The starting design is an antibody Fv modelled against a cupin domain from Pseudomonadota, where it sits across a patch of strands and the neighbouring loops. Every structure and binding effect described here is predicted by computation, not measured.

Target: MASYKHEVTTASSDVWQKLVTPEGEPAGFRMRGTLPTDPDGVELLMEHWDAGMTEPPHSHPGDDMTIVVEGRMAVQYYKRDANGKLQADGEPFVLEQGEVGYNKAGRIHDARYLADCKLAFVHSGPFGFTEES

Starting design: VH: QVQLVQSGAEVKKPGASVKVSCKASGYIFTRSYMHWVRQAPGQGLEWMGWIDLGLGETNYTQMFQGRVTMTRDTSISTAYMEVSRLRSDDTAVYYCARPNEQSGYYFAMDVWGKGTTVTVSS VL: QSALTQPPSASGSPGQSVTISCTGTSSIVINYKRLSWYQQHPGKAPKLMIYEGSKRPSGVPDRFSGSKSGNTASLTVSGLQAEDEADYYCSSIEKNMVVVFGGGTKLTVL

A model of the two together, with the target as the first chain:
Amino acid sequence: MASYKHEVTTASSDVWQKLVTPEGEPAGFRMRGTLPTDPDGVELLMEHWDAGMTEPPHSHPGDDMTIVVEGRMAVQYYKRDANGKLQADGEPFVLEQGEVGYNKAGRIHDARYLADCKLAFVHSGPFGFTEES
Amino acid sequence: QVQLVQSGAEVKKPGASVKVSCKASGYIFTRSYMHWVRQAPGQGLEWMGWIDLGLGETNYTQMFQGRVTMTRDTSISTAYMEVSRLRSDDTAVYYCARPNEQSGYYFAMDVWGKGTTVTVSS
Amino acid sequence: QSALTQPPSASGSPGQSVTISCTGTSSIVINYKRLSWYQQHPGKAPKLMIYEGSKRPSGVPDRFSGSKSGNTASLTVSGLQAEDEADYYCSSIEKNMVVVFGGGTKLTVL
């Protein structure tokens, strides 16, 4: 059995009440998890988004997963045409409560929140956010 | 240049239906919503509902539940709004409008169609 | 009846400031981040002037400003010009993603 060092986070309703918003951000609340932010590891963020909020098209440098703990959200994927302009890549889809979305590194996507949403966002390596336009 | 181009004026009799179209251009249609707002002569703005243009899901004001149907055709970037069982007090200008993409919170409507006049008379 | 209450009219002379109020009812508590203001000239579609309570879209002059006190939001138009004569509507989006408009205020420039 592999030996490992870890920190245990006690699950409680308080986790969703301790979320912070970034200064100047219009979109919502973010909280970094209690797990270590190891650049070679995996980071968990717990997030709360109000119904009706949207994110612009963007990409991340690493693979990620979004777990919908509560609510429902829609995701639209994008691709670039020969002139470099964004185009919809297929139809949007919905993640219902309990469902998981997986994005490969660099895949362009957006989000819109169809209800009040509580999310667990898991990503590998350092977090990054590139707004695509 | 974001544009919303609406279908032309309609004259209808009570009991009929009317279907108004709104063709969008200059932005990615399926990531957005379309709102429909009407205005009777000399009156204020009245929100009718919205449609999620990608998913086709709708939300109507209570007053129009059961009488309004909002649809879209994503292949031609066009939204539709149909009102059935028309009454004389449905005479109004009907607008389509899209939400402001600069706001991450609310559906403030920054681009409007020019409006479609629907007259219901006997 | 509108769930957002506006005075039916307001007036001012060129160069003056005018404030138009928008008051929530017992069922509508004003959330500044969910509030917008529209200007409408006769025969024209409405134009968005303020969103998220105080932000101006590109092309809207800074003499248009939004504010809030208690359950009342306000649109202030300073340095009044003849072109500001129009109808003004406040609007709110509620948590269930339902949009409500105020009854409108006719602004006259004297």

Numbering runs sequentially along each chain. Binder residues are marked VH or VL, and unmarked residues belong to the target.

In CDR-H1, VH I28 rests against Y78 and L86, while VH R31 engages Y78 and D110. VH Y33 and VH D52 meet R112, VH E57 pairs with R72, and VH L55 covers P92 and V94. CDR-H3 and VL M97 line the target loop from A51 to T54.

## Round 1: VH I28V/R31K

Problem: VH I28 touches Y78 and L86, and VH R31 hydrogen-bonds to Y78 and forms a salt bridge with D110. What happens when both become smaller relatives?

Solution: The variant ranks far lower, with no reliable placement on the target. Shorter side chains may loosen the hold around Y78, but neither swap can be blamed alone.

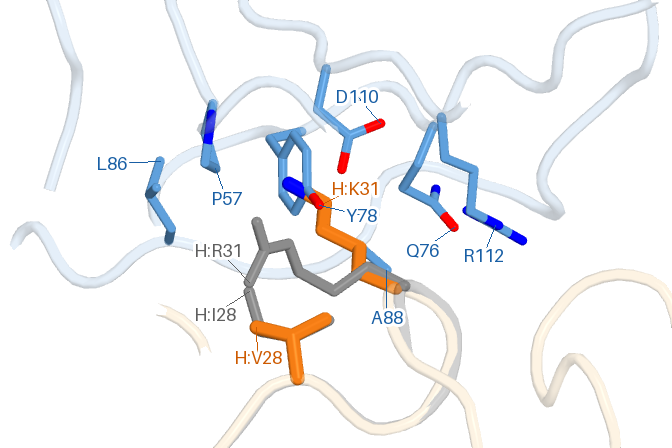
VH I28V/R31K is laid onto the earlier pose near Y78, L86 and D110, with old side chains gray, new ones orange and target residues blue. Only one of the repeated predictions is pictured each time, with dashes for its possible hydrogen bonds; the text follows the consensus of the predictions, so the two can differ.

## Round 2: VH G104I

Problem: VH G104 shares a backbone hydrogen bond with T54. What does a branched hydrophobic side chain do here?

Solution: It is predicted to improve binding and is carried forward. VH I104 keeps the bond and leans against M53, probably adding a fit that glycine cannot offer.

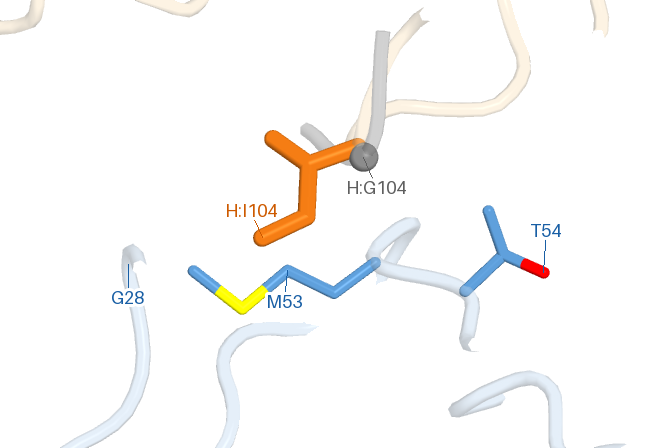
VH G104I is shown with G28, M53 and T54.

## Round 3: VH I28Y

Problem: In the best design so far, VH I28 nestles among Y78, L86 and Q87. How does tyrosine fare there?

Solution: The calculation strongly disfavors it and finds no convincing pose. The ring may be too bulky for this spot.

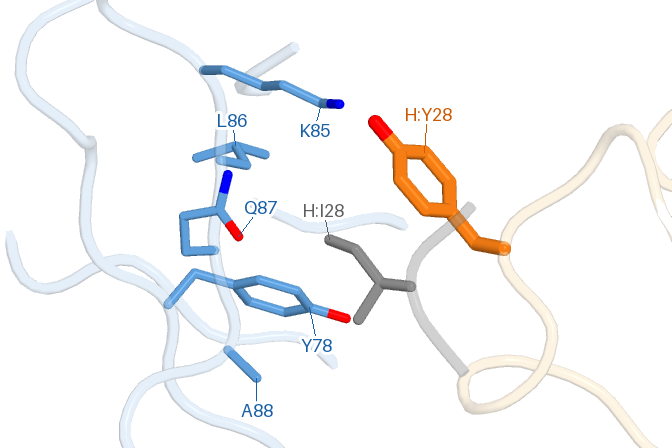
VH I28Y appears beside Y78, L86 and Q87.

## Round 4: VH Y106F

Problem: VH Y106 touches T54 and bonds backbone to backbone with G52. What follows from removing its hydroxyl?

Solution: Predicted affinity is higher, so the swap joins VH G104I. VH F106 keeps the bond and now lies against G52. VH I104 gains further hydrogen bonding to T54, while VH Y105 loses its bond to D50. The less polar ring may let CDR-H3 settle more comfortably.

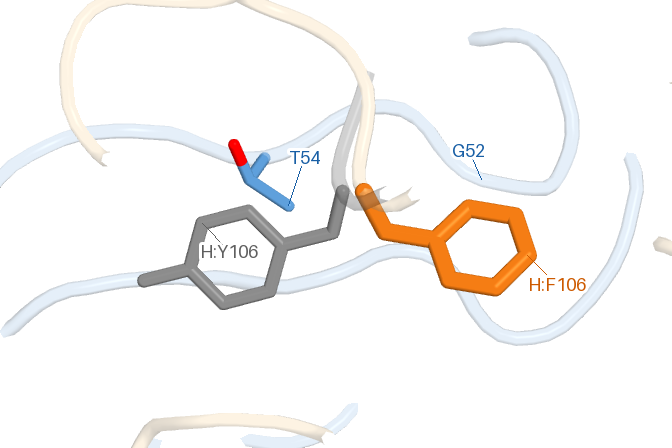
VH Y106F is drawn with G52 and T54.

## Round 5: VL M97L

Problem: VL M97 contacts A51, G52 and L114. Does it matter if leucine takes its place?

Solution: The ranking is about the same, and methionine stays. Leucine keeps A51 and G52 but misses L114, and VH Y105 regains its bond to D50. These small changes may offset each other.

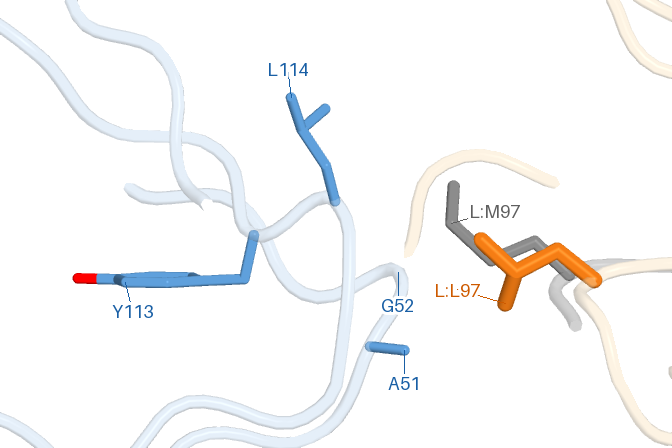
VL M97L is shown near A51, G52 and L114.

## Round 6: VH L55P

Problem: VH L55 lies over the nonpolar P92 and V94. What is the effect of proline?

Solution: The variant underperforms badly in silico. The binder adopts a different pose, with VH P55 only grazing D14 and K18. Proline probably gives up leucine's reach and may also reshape CDR-H2.

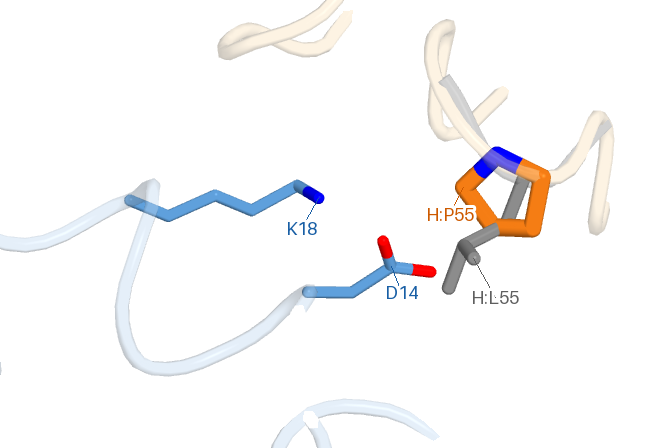
VH L55P is shown near D14 and K18, with the old binder laid onto the new pose.

## Round 7: VH L53P/VL M97L

Problem: VH L53 has no consistent target contact, while VL M97 meets A51, G52 and L114. How does this pair of swaps compare?

Solution: It ranks far lower. VH P53 still lacks a steady contact, and VL L97 touches A51 and L114. Some new packing appears elsewhere, but hydrogen bonds vanish between VH T30 and R112, VH R31 and Y78, and, in part, VH I104 and T54. Since VL M97L alone is neutral, proline is the likelier cause, perhaps by distorting CDR-H2.

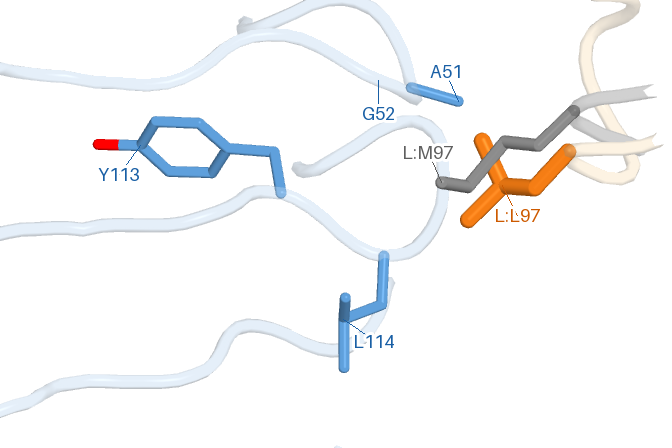
VL M97L is drawn beside A51, G52 and L114.

## Round 8: VH R31Y

Problem: VH R31 now pairs with D110, rests on Q76 and Y78, and hydrogen-bonds to Y78, R112 and the E55 backbone. What does tyrosine make of this site?

Solution: Predicted affinity is much lower, and no dependable pose emerges. A neutral ring presumably cannot replace arginine's charge and spread of hydrogen bonds.

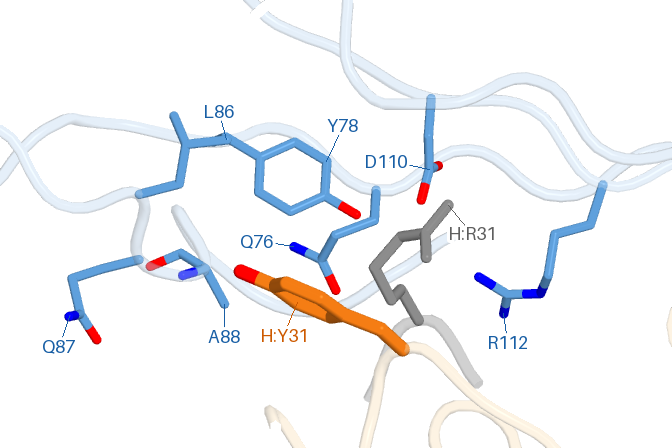
VH R31Y appears among Q76, Y78, D110 and R112.

## Round 9: VL R34N/M97K

Problem: VL R34 forms a salt bridge with D50, and VL M97 touches A51, G52 and L114. What if the positive charge moves from the first position to the second?

Solution: This is predicted to impair binding severely, and the pose becomes uncertain. The missing salt bridge, a charge on a nonpolar patch, or both could be responsible.

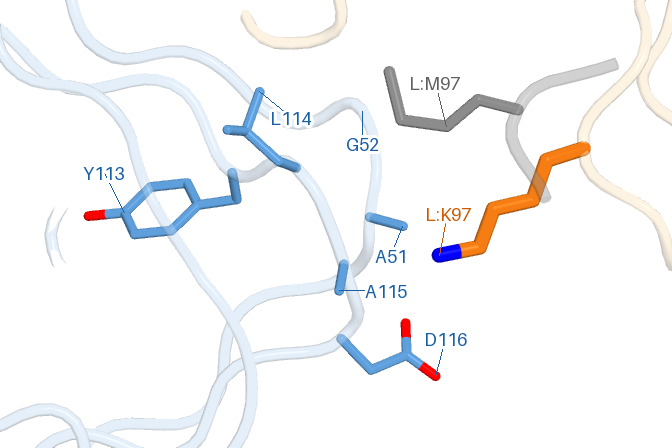
VL M97K is laid onto the earlier pose near A51, G52 and L114.

## Round 10: VH S103R

Problem: VH S103 makes a backbone hydrogen bond with T54. How does a long, charged side chain change things?

Solution: The swap is heavily disfavored by the calculation. VH R103 gains a salt bridge with E25 and touches P56, and VH Y105 engages D50. However, VH I28 leaves Q87, and VH T30 loses its bonds to Q76 and R112. Accommodating arginine seems to pull CDR-H1 out of position.

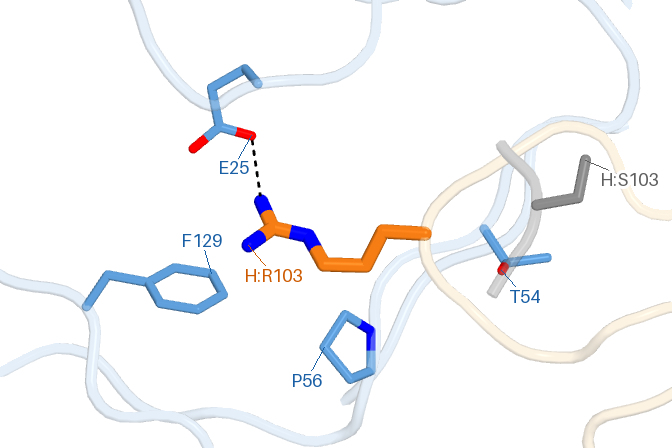
VH S103R is shown near E25, T54 and P56, with the old binder laid onto the new pose.

## Round 11: VL R34Q

Problem: VL R34 pairs with D50. What happens with neutral glutamine?

Solution: Predicted affinity is essentially unchanged, and arginine stays. VL Q34 makes no lasting contact, and VH I104 slips off M53. The salt bridge appears dispensable, which casts suspicion on VL M97K in round 9 without proving it responsible.

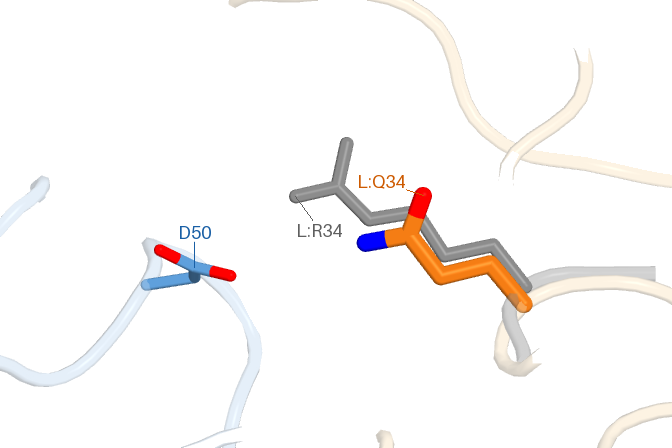
VL R34Q is drawn with D50.

## Round 12: VH T30V/L55Y

Problem: VH T30 hydrogen-bonds to Q76 and, through its backbone, to R112, while VH L55 covers P92 and V94. What comes of removing a hydroxyl from one and giving the other a ring?

Solution: The pair ranks far lower and cannot be placed with confidence. Valine lacks the hydroxyl for Q76 and tyrosine may crowd its patch, but their effects cannot be separated.

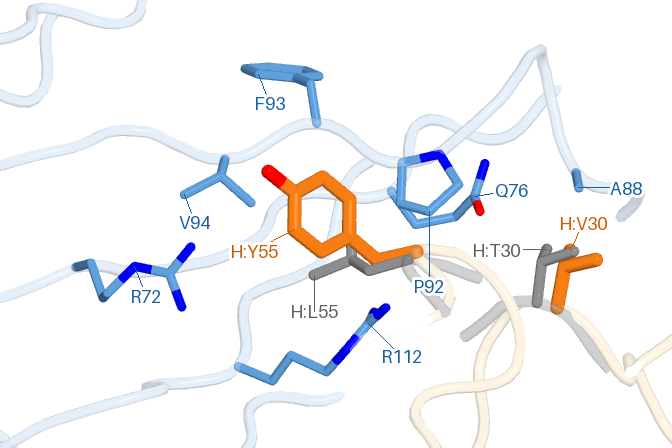
VH T30V/L55Y is laid onto the earlier pose near Q76, P92, V94 and R112.

## Round 13: VH L55T

Problem: VH L55 sits against P92 and V94. How does the smaller, more polar threonine do?

Solution: It greatly underperforms in silico, with no trustworthy pose. Together with the proline result, this suggests that the patch needs leucine's nonpolar reach.

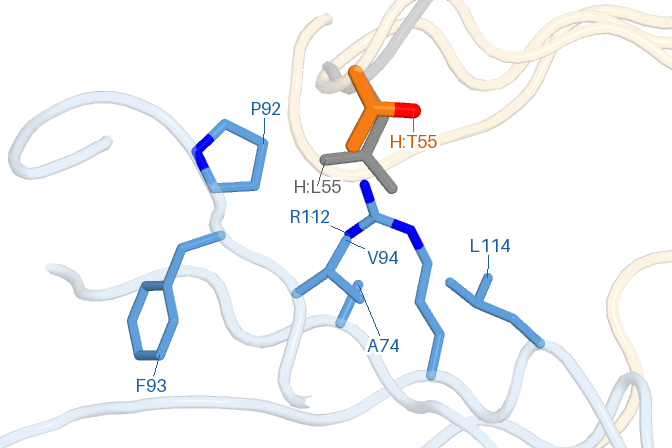
VH L55T is laid onto the earlier pose beside P92, F93 and V94.

## Round 14: VH R31K/I104G

Problem: VH R31 contacts E55, Q76, Y78, D110 and R112, and VH I104 contacts M53 and T54. What does lysine do alongside a return to glycine?

Solution: Predicted affinity is lower. VH K31 merely rests on Y78, VH G104 keeps only the backbone pairing with T54, and VH T30 loses its bond to Q76. Undoing round 2 probably contributes, and the contacts suggest that charge alone does not reproduce arginine's network.

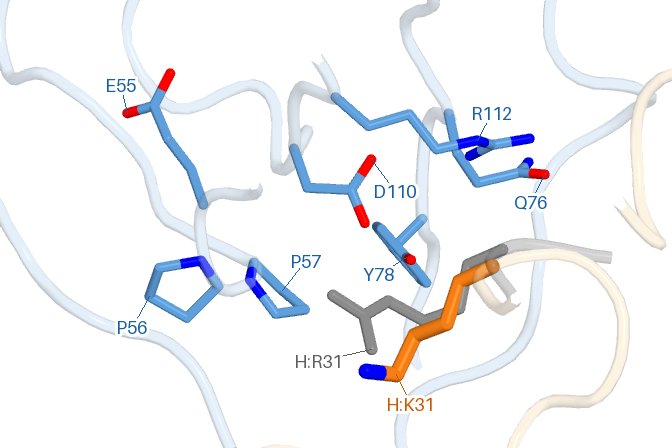
VH R31K appears with E55, Q76, Y78 and D110.

## Round 15: VH D52Q

Problem: VH D52 forms a salt bridge with R112. What is the effect of an uncharged amide?

Solution: Binding is predicted to be sharply impaired. VH Q52 hardly reaches R112, and CDR-H1 loses contacts with Q87 and R112. VH R31 now lies close to the similarly charged R112, so the aspartate may both anchor that residue and offset repulsion.

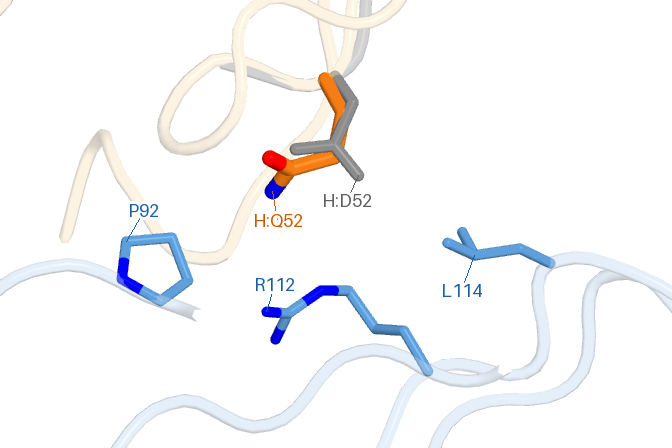
VH D52Q is shown with P92, R112 and L114.

## Round 16: VH I104Y/VL M97F

Problem: VH I104 meets M53 and T54, and VL M97 meets A51, G52 and L114. How do aromatic rings at both positions fare?

Solution: The calculation strongly disfavors them and settles on no clear pose. Either ring, or both, may be too large to fit beside this target loop.

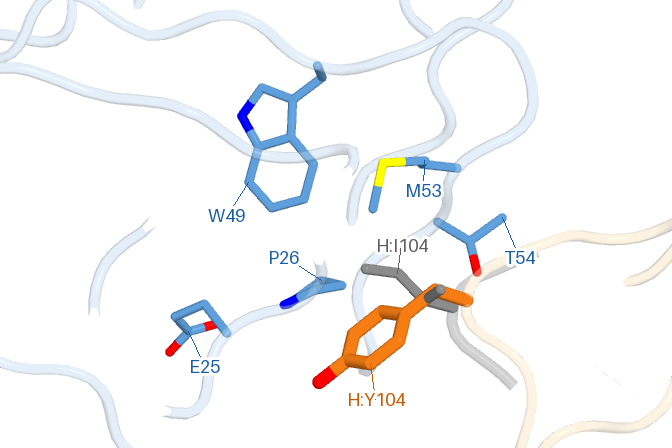
VH I104Y is drawn near P26, W49, M53 and T54.

## Round 17: VH N100S/I104H

Problem: VH N100 has no regular target contact, while VH I104 touches M53 and bonds to T54. What do serine and histidine bring?

Solution: The variant outperforms the best design so far in silico, and both swaps are kept. VH H104 retains the backbone pairing with T54 and rests on P26 instead of M53. VH S100 still has no regular contact. The gain could come from the ring meeting P26, an indirect effect of serine on CDR-H3, or both.

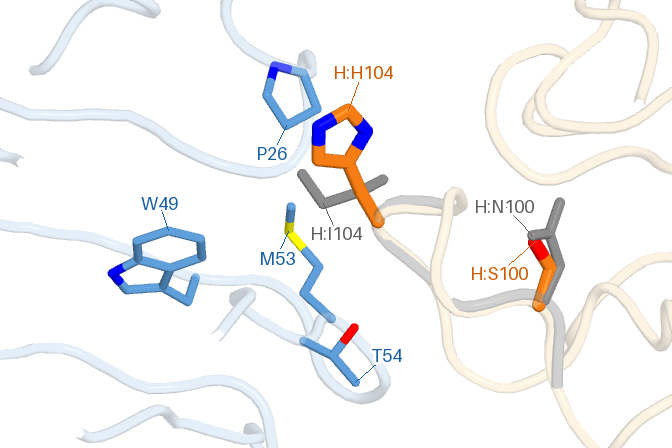
VH N100S/I104H appears with P26, W49, M53 and T54.

## The resulting design

The overall best carries VH N100S/G104H/Y106F. It ranks far higher than the start, and its interface is predicted with confidence.

Final design: VH: QVQLVQSGAEVKKPGASVKVSCKASGYIFTRSYMHWVRQAPGQGLEWMGWIDLGLGETNYTQMFQGRVTMTRDTSISTAYMEVSRLRSDDTAVYYCARPSEQSHYFFAMDVWGKGTTVTVSS VL: QSALTQPPSASGSPGQSVTISCTGTSSIVINYKRLSWYQQHPGKAPKLMIYEGSKRPSGVPDRFSGSKSGNTASLTVSGLQAEDEADYYCSSIEKNMVVVFGGGTKLTVL

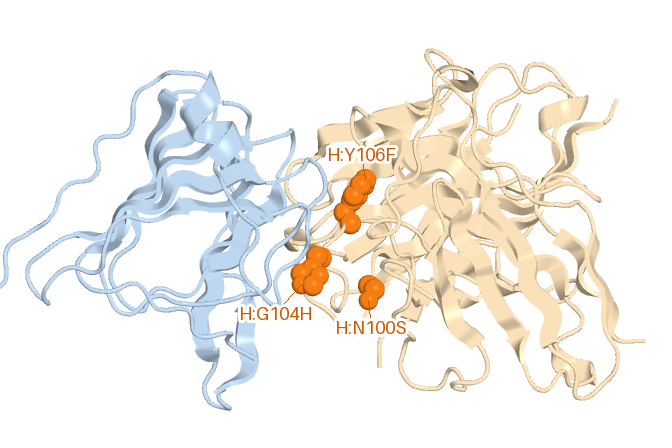
The whole final complex shows the target in pale blue, the binder in pale orange and the VH N100S/G104H/Y106F side chains as orange spheres.

## What this target wants

The predictions favor preserving the contacts of CDR-H1 and CDR-H2. That means arginine at VH 31 for Y78 and D110, aspartate at VH 52 for R112, and medium-sized aliphatic side chains at VH 28 and VH 55 for the patches around L86 and V94. VH T30 also bonds here but is never swapped alone, and VH Y33 and VH E57 are untested.

The computed gains come in CDR-H3, whose backbone pairs with G52 and T54. Phenylalanine is favored at VH 106. At VH 104, isoleucine ranks above glycine, and histidine together with VH S100 ranks higher still. VL 97 accepts methionine or leucine, and VL 34 can give up its salt bridge.

The predictions argue against proline in CDR-H2, tyrosine at VH 28 or VH 31, threonine at VH 55, and neutralizing VH D52. Charged or aromatic residues at VL 97 are suspect, though seen only in paired swaps. Arginine at VH 103 is also disfavored, a reminder that a new salt bridge may cost more elsewhere than it adds.